# Substitutions in a nanobody against a Bacillota SH3 domain-containing protein

The surface covered by this nanobody, on an SH3 domain-containing protein from Bacillota, combined a cluster of aromatic side chains with an arginine-bearing loop and a serine-rich loop.

Target sequence: MVIRSYESSSPDPIVLRKGERVILGQTYEGEENWPHWVFCSKPDRSQGGWVPEQIISRGIEDGVIKENYSAKELTMAENEVVQGLKELNGWVWCKRLNNHEIGWFPKDNLKELT

Starting nanobody: QVQLQESGGGLVQAGGSLRLSCAASGSIFKVLMEGWYRQAPGKQRELLASIDSDGSTYYADSVKDRFTISRDNAKNTVYLQINSLKPEDTAVYYCNSLLQRRPLSVQWYWGQGTQVTVSS

Folding the sequences together gives this model.
Amino acid sequence: MVIRSYESSSPDPIVLRKGERVILGQTYEGEENWPHWVFCSKPDRSQGGWVPEQIISRGIEDGVIKENYSAKELTMAENEVVQGLKELNGWVWCKRLNNHEIGWFPKDNLKELT
Amino acid sequence: QVQLQESGGGLVQAGGSLRLSCAASGSIFKVLMEGWYRQAPGKQRELLASIDSDGSTYYADSVKDRFTISRDNAKNTVYLQINSLKPEDTAVYYCNSLLQRRPLSVQWYWGQGTQVTVSS
């Protein structure tokens, strides 16, 4: 259940397929406890976004994506109910129960129901 | 808010050079990636060069021998050196920046463009 609202400001999230090559950039360095997010861009630089390190097979300056991935985030208000599908690096990949929308949401803004 | 200001365009003779500048101002957290594009009348906007925060560069094949992207972090400015200019390089040149927002989200910002005209 959402215990604190969060509004996404990323209107064009990076979308990656399993086996796609990416160019590796910096690791996220914010005040939040969101470790192990790596900035990735497509080789043609058409998209860029944050990717969990766990799904990257790293080369020297590039990597190969291990599974389909979207950096899409959900915007949700308090008391919304979601199904947590997986958790990485302080974020939960969630399915919104009322409309089936899927995306990332901060773990600290969620409470597990009994 | 963030604004990008391009400068350095103008009229130049074939074979000449220009240095385009893109200065960023406003509430900037972190720049993740910057690029230069151009669009000639009746054509699609094309990516010419890109530089990421670690200094890695990309160049389109059409310009890789003549154009150089660089960044001055102290001035929040990205440059495009355009050499050996040809009439077919005539276009409006745009810069953009991909900025980190406070969460893990990112947002593109674009300049207004600067005209480059190459005379024969």

Every structure and effect described here came from computational prediction rather than measurement. Numbering is sequential along each chain and follows no antibody scheme.

Initially, CDR1 lay against target Phe39, Trp50, Ser41 and Arg45, CDR2 met Arg45 and Gln26, and CDR3 set its Leu104 among the target's aromatic rings. Each variant was made from, and compared with, the baseline, meaning the best design up to that point.

## Leu32Asn

Leu32 in CDR1 rested against target Phe39 and Trp50. Replacing it with asparagine was predicted to destabilize the complex greatly, and no reliable binding pose emerged. In this baseline, a polar amide was probably a poor substitute for hydrocarbon against those rings.

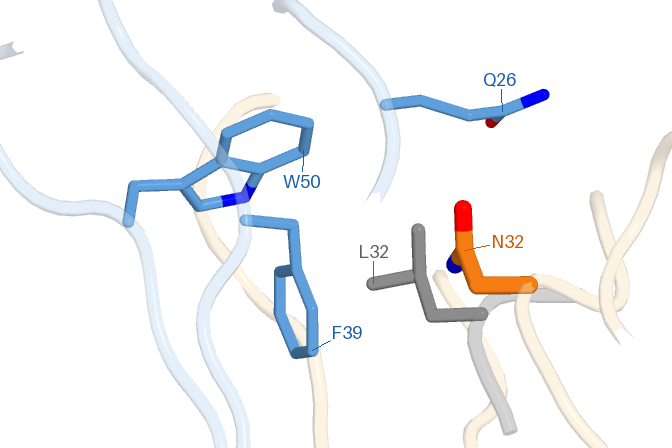
Leu32Asn, with the old side chain in gray, the new one in orange, and target Gln26, Phe39 and Trp50 in blue. The close-ups each come from a single predicted structure, whose polar contacts are dashed; the description keeps to bonds found in a majority of the models.

## Ser53Asp

Ser53 in CDR2, hydrogen bonded to target Gln26, became aspartate. Predicted affinity was lower. Aspartate kept that bond and framework Leu47 gained contact with target Arg45, but the nanobody's Ser56 lost its backbone bond to the arginine. That loss, or the cost of desolvating a carboxylate, may have been responsible.

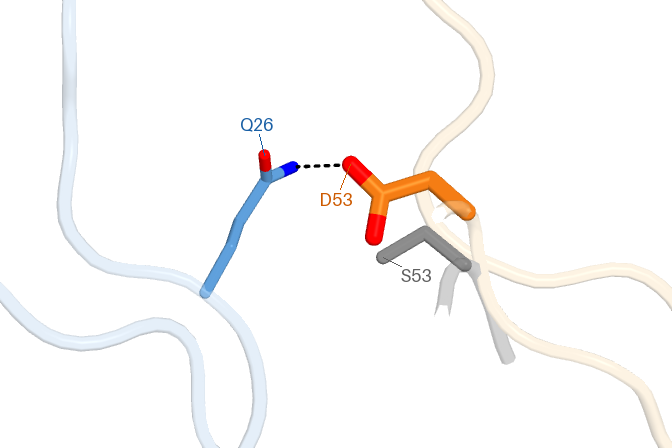
Ser53Asp beside target Gln26.

## Ser105Phe

Phenylalanine replaced CDR3 Ser105, which touched target Ser9. The substitution was predicted to impair binding severely, leaving the nanobody's placement uncertain. The serine-rich loop may have had too little room for a ring.

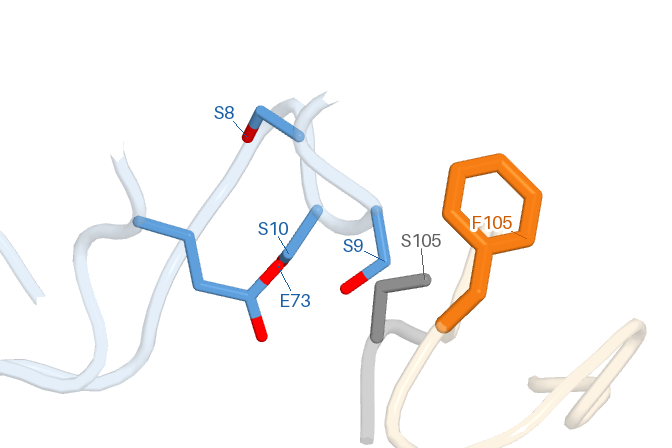
Ser105Phe with target Ser8, Ser9, Ser10 and Glu73.

## Leu32Gly

Glycine removed the CDR1 side chain that lay on target Phe39 and Trp50. Predicted affinity was much lower, with no dependable pose. Lost hydrophobic contact and a more flexible loop were both plausible causes.

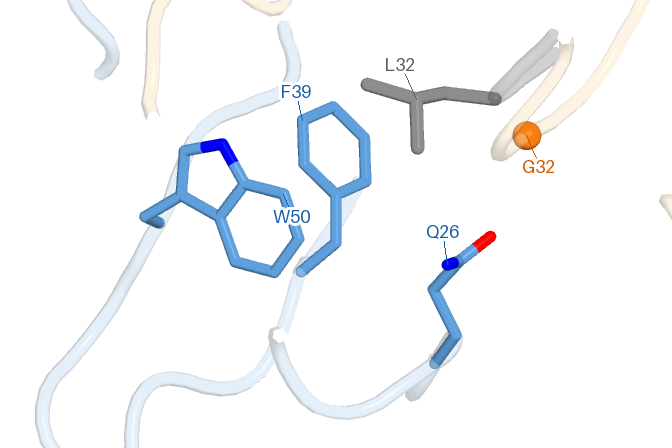
Leu32Gly near target Gln26, Phe39 and Trp50.

## Leu32Gly and Tyr58His

The same glycine was paired with histidine in place of CDR2 Tyr58, which leaned on target Arg45. Together they were predicted to destabilize the complex strongly, and no contacts could be assigned. Glycine alone had already been very damaging, so histidine's effect remained unknown.

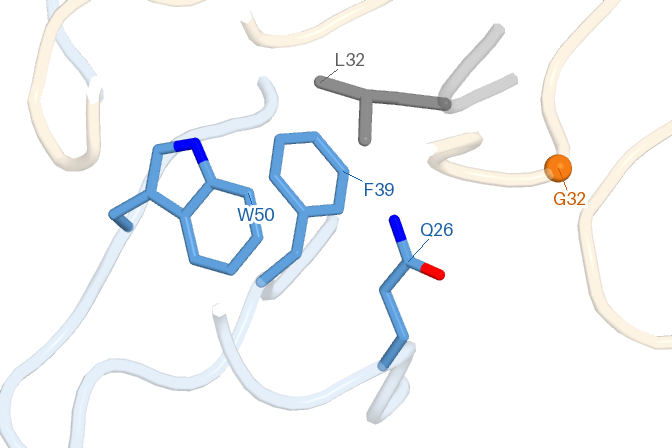
Leu32Gly from the double variant, with target Gln26, Phe39 and Trp50.

## Leu32Trp and Gln107Ser

Here Leu32, against target Phe39 and Trp50, grew to tryptophan, while CDR3 Gln107, which grazed target Ser9, shrank to serine. Predicted affinity was far lower, and the pose was unresolved. The indole may have crowded the target's rings, although neither substitution was tested alone.

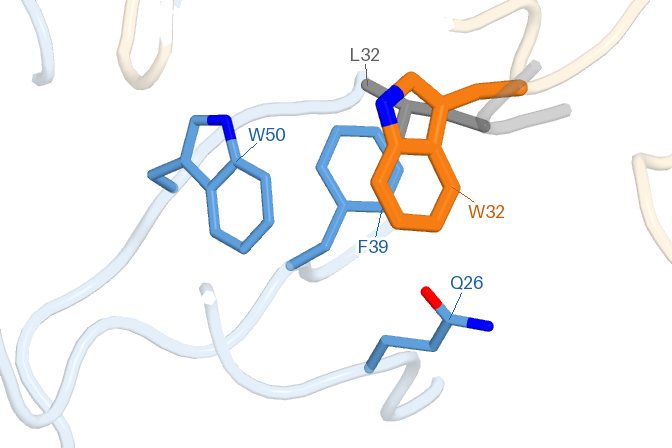
Leu32Trp with target Gln26, Phe39 and Trp50.

## Met33Gln

Met33 in CDR1 lay against target Ser41 and Arg45. Glutamine there was predicted to impair binding greatly and gave no trustworthy pose. Because the two side chains are similar in length, polarity was a likelier problem than size.

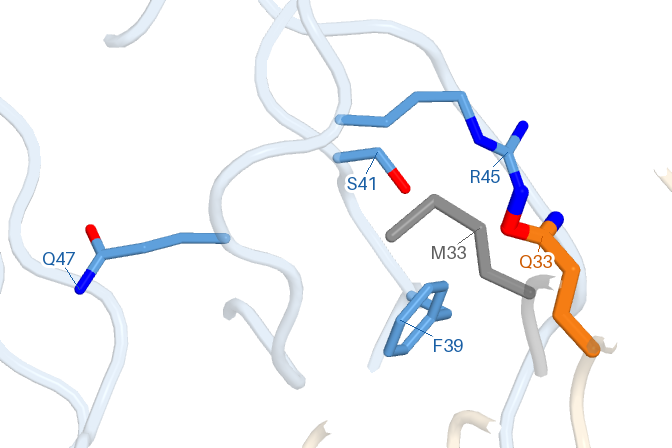
Met33Gln among target Phe39, Ser41, Arg45 and Gln47.

## Gln100Thr and Val106Tyr

Two CDR3 residues changed: Gln100, which contacted target Tyr28, and Val106, which skimmed target Ser9, Ser10, Pro11, Gly48 and Trp50. The pair was predicted to destabilize the complex severely, with no convincing arrangement of the chains. Threonine's shorter reach, tyrosine's bulk or both could have been at fault.

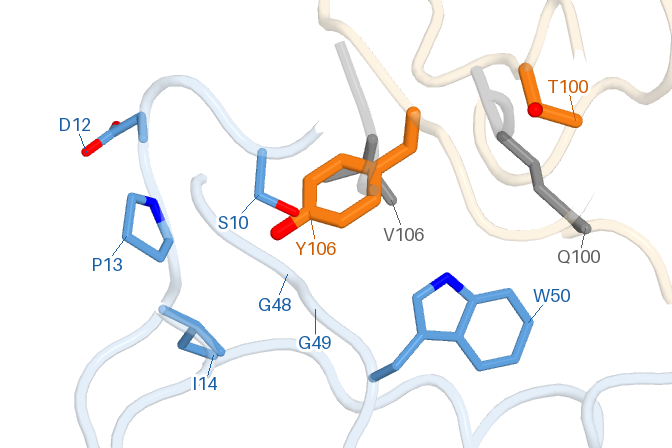
Val106Tyr and Gln100Thr, with target residues including Ser10, Asp12, Gly48 and Trp50.

## Asp54Asn

Asp54 in CDR2 only brushed target Leu24, Gly25 and Gln26. With asparagine, predicted affinity was higher, and this variant became the baseline. Asn54 settled against target Gly25, perhaps because a neutral amide approaches a strand's carbonyl oxygens more easily than a negative charge does.

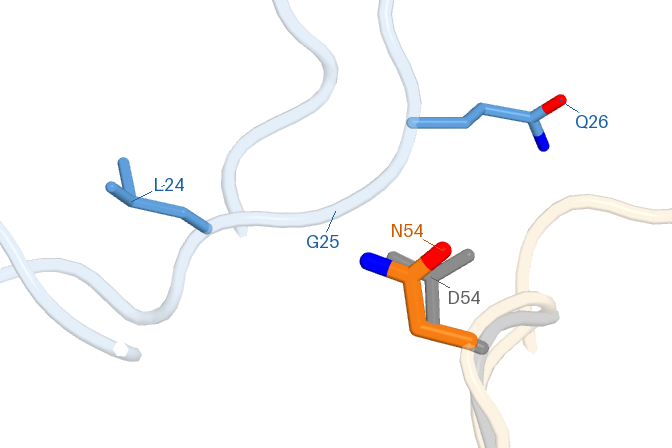
Asp54Asn alongside target Leu24, Gly25 and Gln26.

## Tyr58Asp

Aspartate replaced the CDR2 tyrosine that rested on target Arg45. Predicted affinity was much lower, and no reliable pose remained. Although aspartate could in principle pair with arginine, it probably lacked the reach and broad face of the ring.

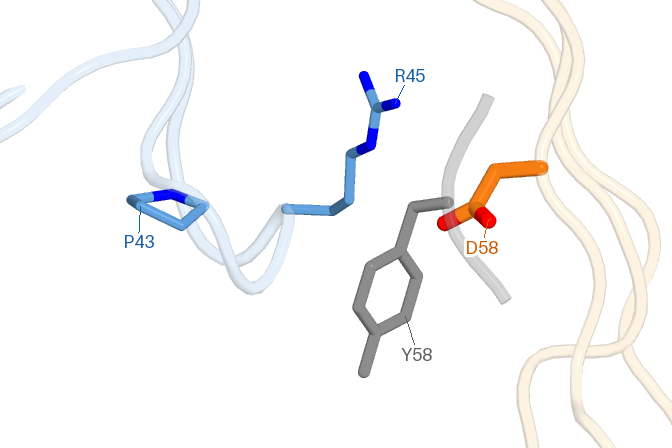
Tyr58Asp near target Pro43 and Arg45.

## Trp108Thr

Trp108 in CDR3, in marginal contact with target Arg45, became threonine. Predicted affinity was essentially unchanged, so the baseline stayed. Threonine made no consistent target contact, and the nanobody's Leu98 lost touch with target Gly48. The indole apparently contributed little to the interface.

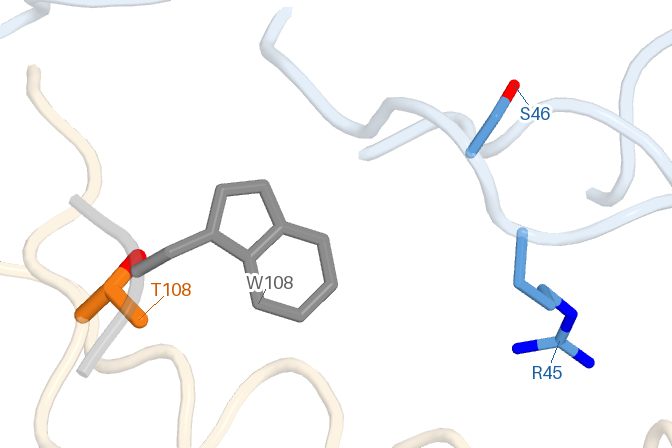
Trp108Thr with target Arg45 and Ser46.

## Leu32Pro and Ser50Asn

In this baseline, Leu32 touched target Gln26, Phe39 and Trp50, and CDR2 Ser50 touched target Arg45. Changing them to proline and asparagine was predicted to impair binding.

Asn50 hydrogen bonded to target Arg45, but Pro32 retained only Phe39. CDR3 contacts also shifted: Leu104 gained target Ser10 and Glu73 while losing Tyr28 and Trp34. Reduced aromatic packing may have outweighed the new polar contacts, though neither substitution could be singled out.

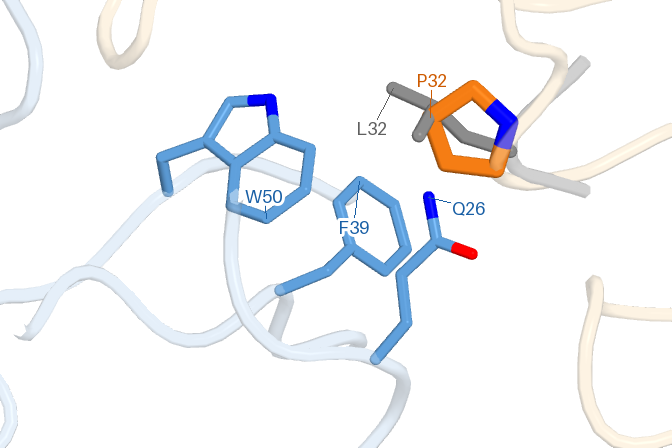
Leu32Pro beside target Gln26, Phe39 and Trp50.

## Pro103Gly

Pro103 in CDR3 sat against target Tyr28 and Trp34. Glycine was predicted to stabilize the complex greatly, and it joined Asn54 in the baseline.

Gly103 itself hardly touched the target, but the backbones of its neighbors Arg102 and Leu104 gained hydrogen bonds to target Tyr6 and Glu73, respectively. The nanobody's Ser105 switched its bond from the side chain of target Ser9 to the backbone. Removing proline's ring constraint probably let the loop adopt a better-fitting shape.

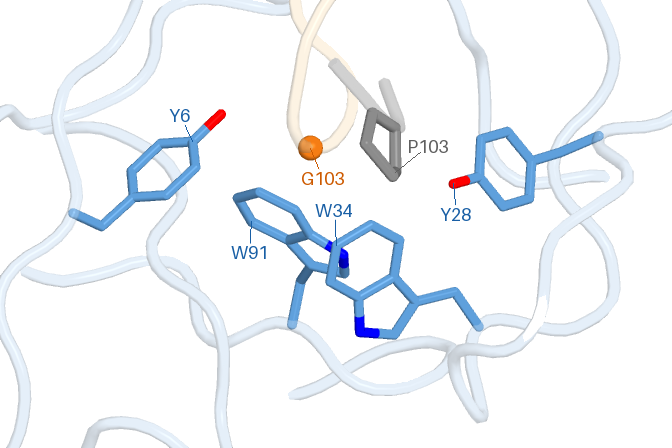
Pro103Gly among target Tyr6, Tyr28, Trp34 and Trp91.

## Leu98Asn

Leu98 in CDR3 covered target Phe39 and Gly48. With asparagine, predicted affinity was far lower. Asn98 scarcely reached Phe39, and the nanobody's Arg102 lost its backbone bond to target Tyr6. The smaller, polar side chain seemingly could not fill this nonpolar spot.

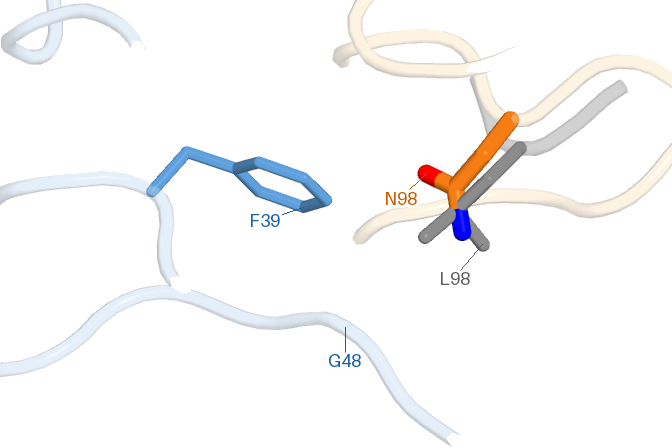
Leu98Asn with target Phe39 and Gly48.

## Leu98Ile

The same leucine, on target Phe39 and Gly48, was exchanged for its isomer. Isoleucine was predicted to impair binding severely and held no persistent target contact. Nanobody Ser50 and Ser105 gained bonds to target Arg45 and Ser9, but Ser105 lost those to target Tyr6 and Glu73, and Leu104 left target Trp34. Hydrophobicity alone appeared insufficient: branching closer to the backbone probably spoiled the fit.

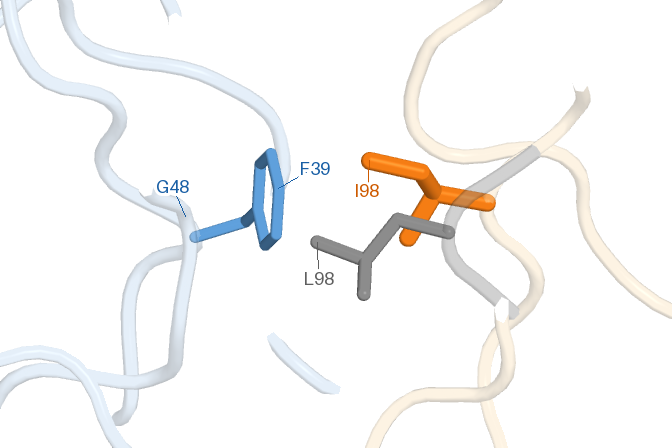
Leu98Ile with target Phe39 and Gly48.

## Asp52Leu and Gln107Arg

Leucine replaced CDR2 Asp52, then in a salt bridge with target Arg45, and arginine replaced CDR3 Gln107, which grazed target Ser9 and Pro11. The pair was predicted to improve binding, and both were carried forward.

Leu52 lay against target Arg45, Arg107 against target Pro11, and Asn54 gained a hydrogen bond to the backbone of target Leu24. Meanwhile, nanobody Ser56 and Tyr58 loosened their hold on Arg45, and Lys30 lost target Gln26. An exposed salt bridge often gains little over hydration, so the new contacts may have more than repaid its loss. Neither substitution could be credited separately.

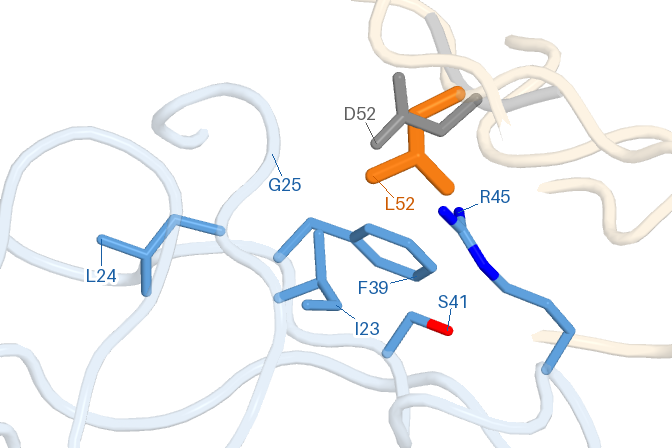
Asp52Leu with target residues including Ile23, Leu24, Phe39 and Arg45.

## Tyr58Phe and Arg102Lys

Tyr58, now only lightly touching target Arg45, lost its hydroxyl, while CDR3 Arg102, bonded through its backbone to target Tyr6, became lysine. Predicted affinity stayed about level, and neither was adopted. Phe58 rested on Arg45 and Lys102 kept the backbone bond, suggesting that neither the hydroxyl nor the nanobody's guanidinium group was essential.

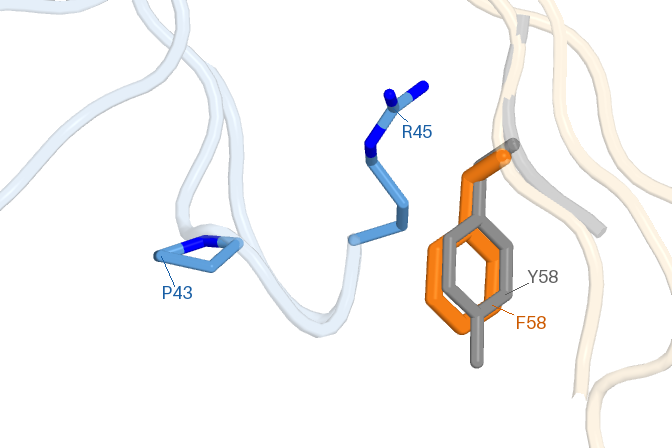
Tyr58Phe near target Pro43 and Arg45.

## Leu32Asn and Ser56Ala

Asparagine again replaced Leu32 on target Phe39 and Trp50, now with alanine at CDR2 Ser56, which skimmed target Ile23 and Arg45. The complex was predicted to be about as stable as before, and the baseline was retained.

Asn32 touched target Phe39 and hydrogen bonded to Gln26, while Ala56 stayed peripheral. Nanobody Leu52 added contacts with target Ile23 and Ser41, and Gln100 lost target Tyr28. Since Leu32Asn had been very costly in the starting design, the intervening substitutions or Ala56 may have supported a pose in which its amide found a partner.

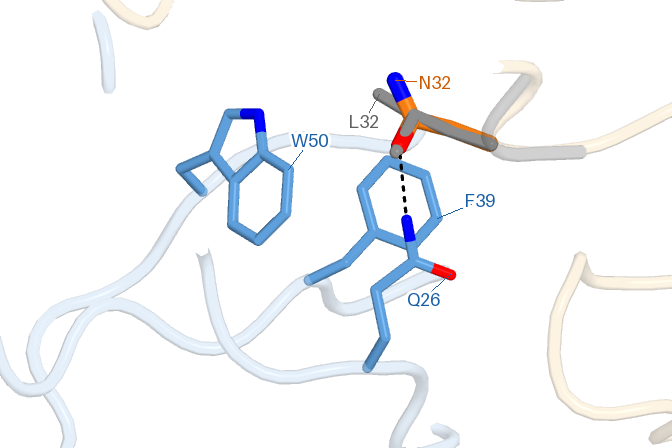
Leu32Asn from the double variant, with target Gln26, Phe39 and Trp50.

## Leu52Tyr

Tyrosine replaced CDR2 Leu52, which contacted target Arg45. This was predicted to destabilize the complex. The ring reached target Ile23, Leu24, Gly25 and Phe39, with a hydrogen bond to Ser41. However, nanobody Asn54 lost its interactions with target Leu24 and Gly25, and Ser50 left target Arg45. Tyrosine probably won its contacts by displacing more useful ones.

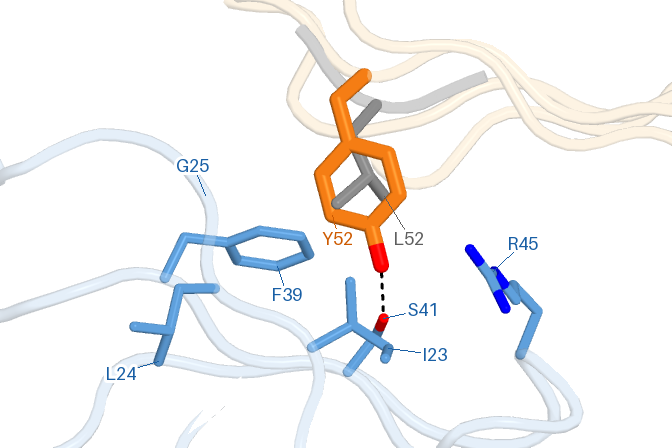
Leu52Tyr among target Ile23, Leu24, Gly25, Phe39, Ser41 and Arg45.

## The final design and what the target wants

The best design carried Asp52Leu, Asp54Asn, Pro103Gly and Gln107Arg. Its predicted affinity was much higher than that of the starting nanobody, and its interface was modelled with confidence.

Final sequence: QVQLQESGGGLVQAGGSLRLSCAASGSIFKVLMEGWYRQAPGKQRELLASILSNGSTYYADSVKDRFTISRDNAKNTVYLQINSLKPEDTAVYYCNSLLQRRGLSVRWYWGQGTQVTVSS

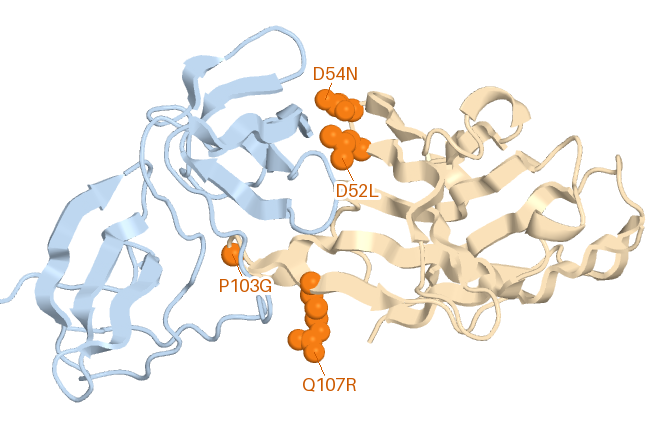
The whole final complex, with the target pale blue, the nanobody pale orange, and side chains that differ from the start as orange spheres.

The predictions favored nonpolar side chains on the target's aromatic cluster. Nanobody Leu104, never varied, sat among target Tyr28, Trp34, Trp37, Trp50 and Trp91. Nanobody Leu98, Met33 and Leu32 covered target Phe39, with even isoleucine disfavored at 98 and asparagine tolerated at 32 only in a later combination.

Along the target's serine-rich loop, they favored glycine at nanobody position 103 and a small serine at 105, with CDR3 hydrogen bonding to target Tyr6, Ser9, Ser10 and Glu73. In CDR2, they favored neutral polar residues at 53 and 54, an aromatic ring at 58, and leucine at 52, at least when paired with Arg107.

The choices to avoid, by these predictions, were aspartate at nanobody positions 53, 54 and 58, amides at 33 and 98, glycine at 32, and bulky rings at 52 and 105.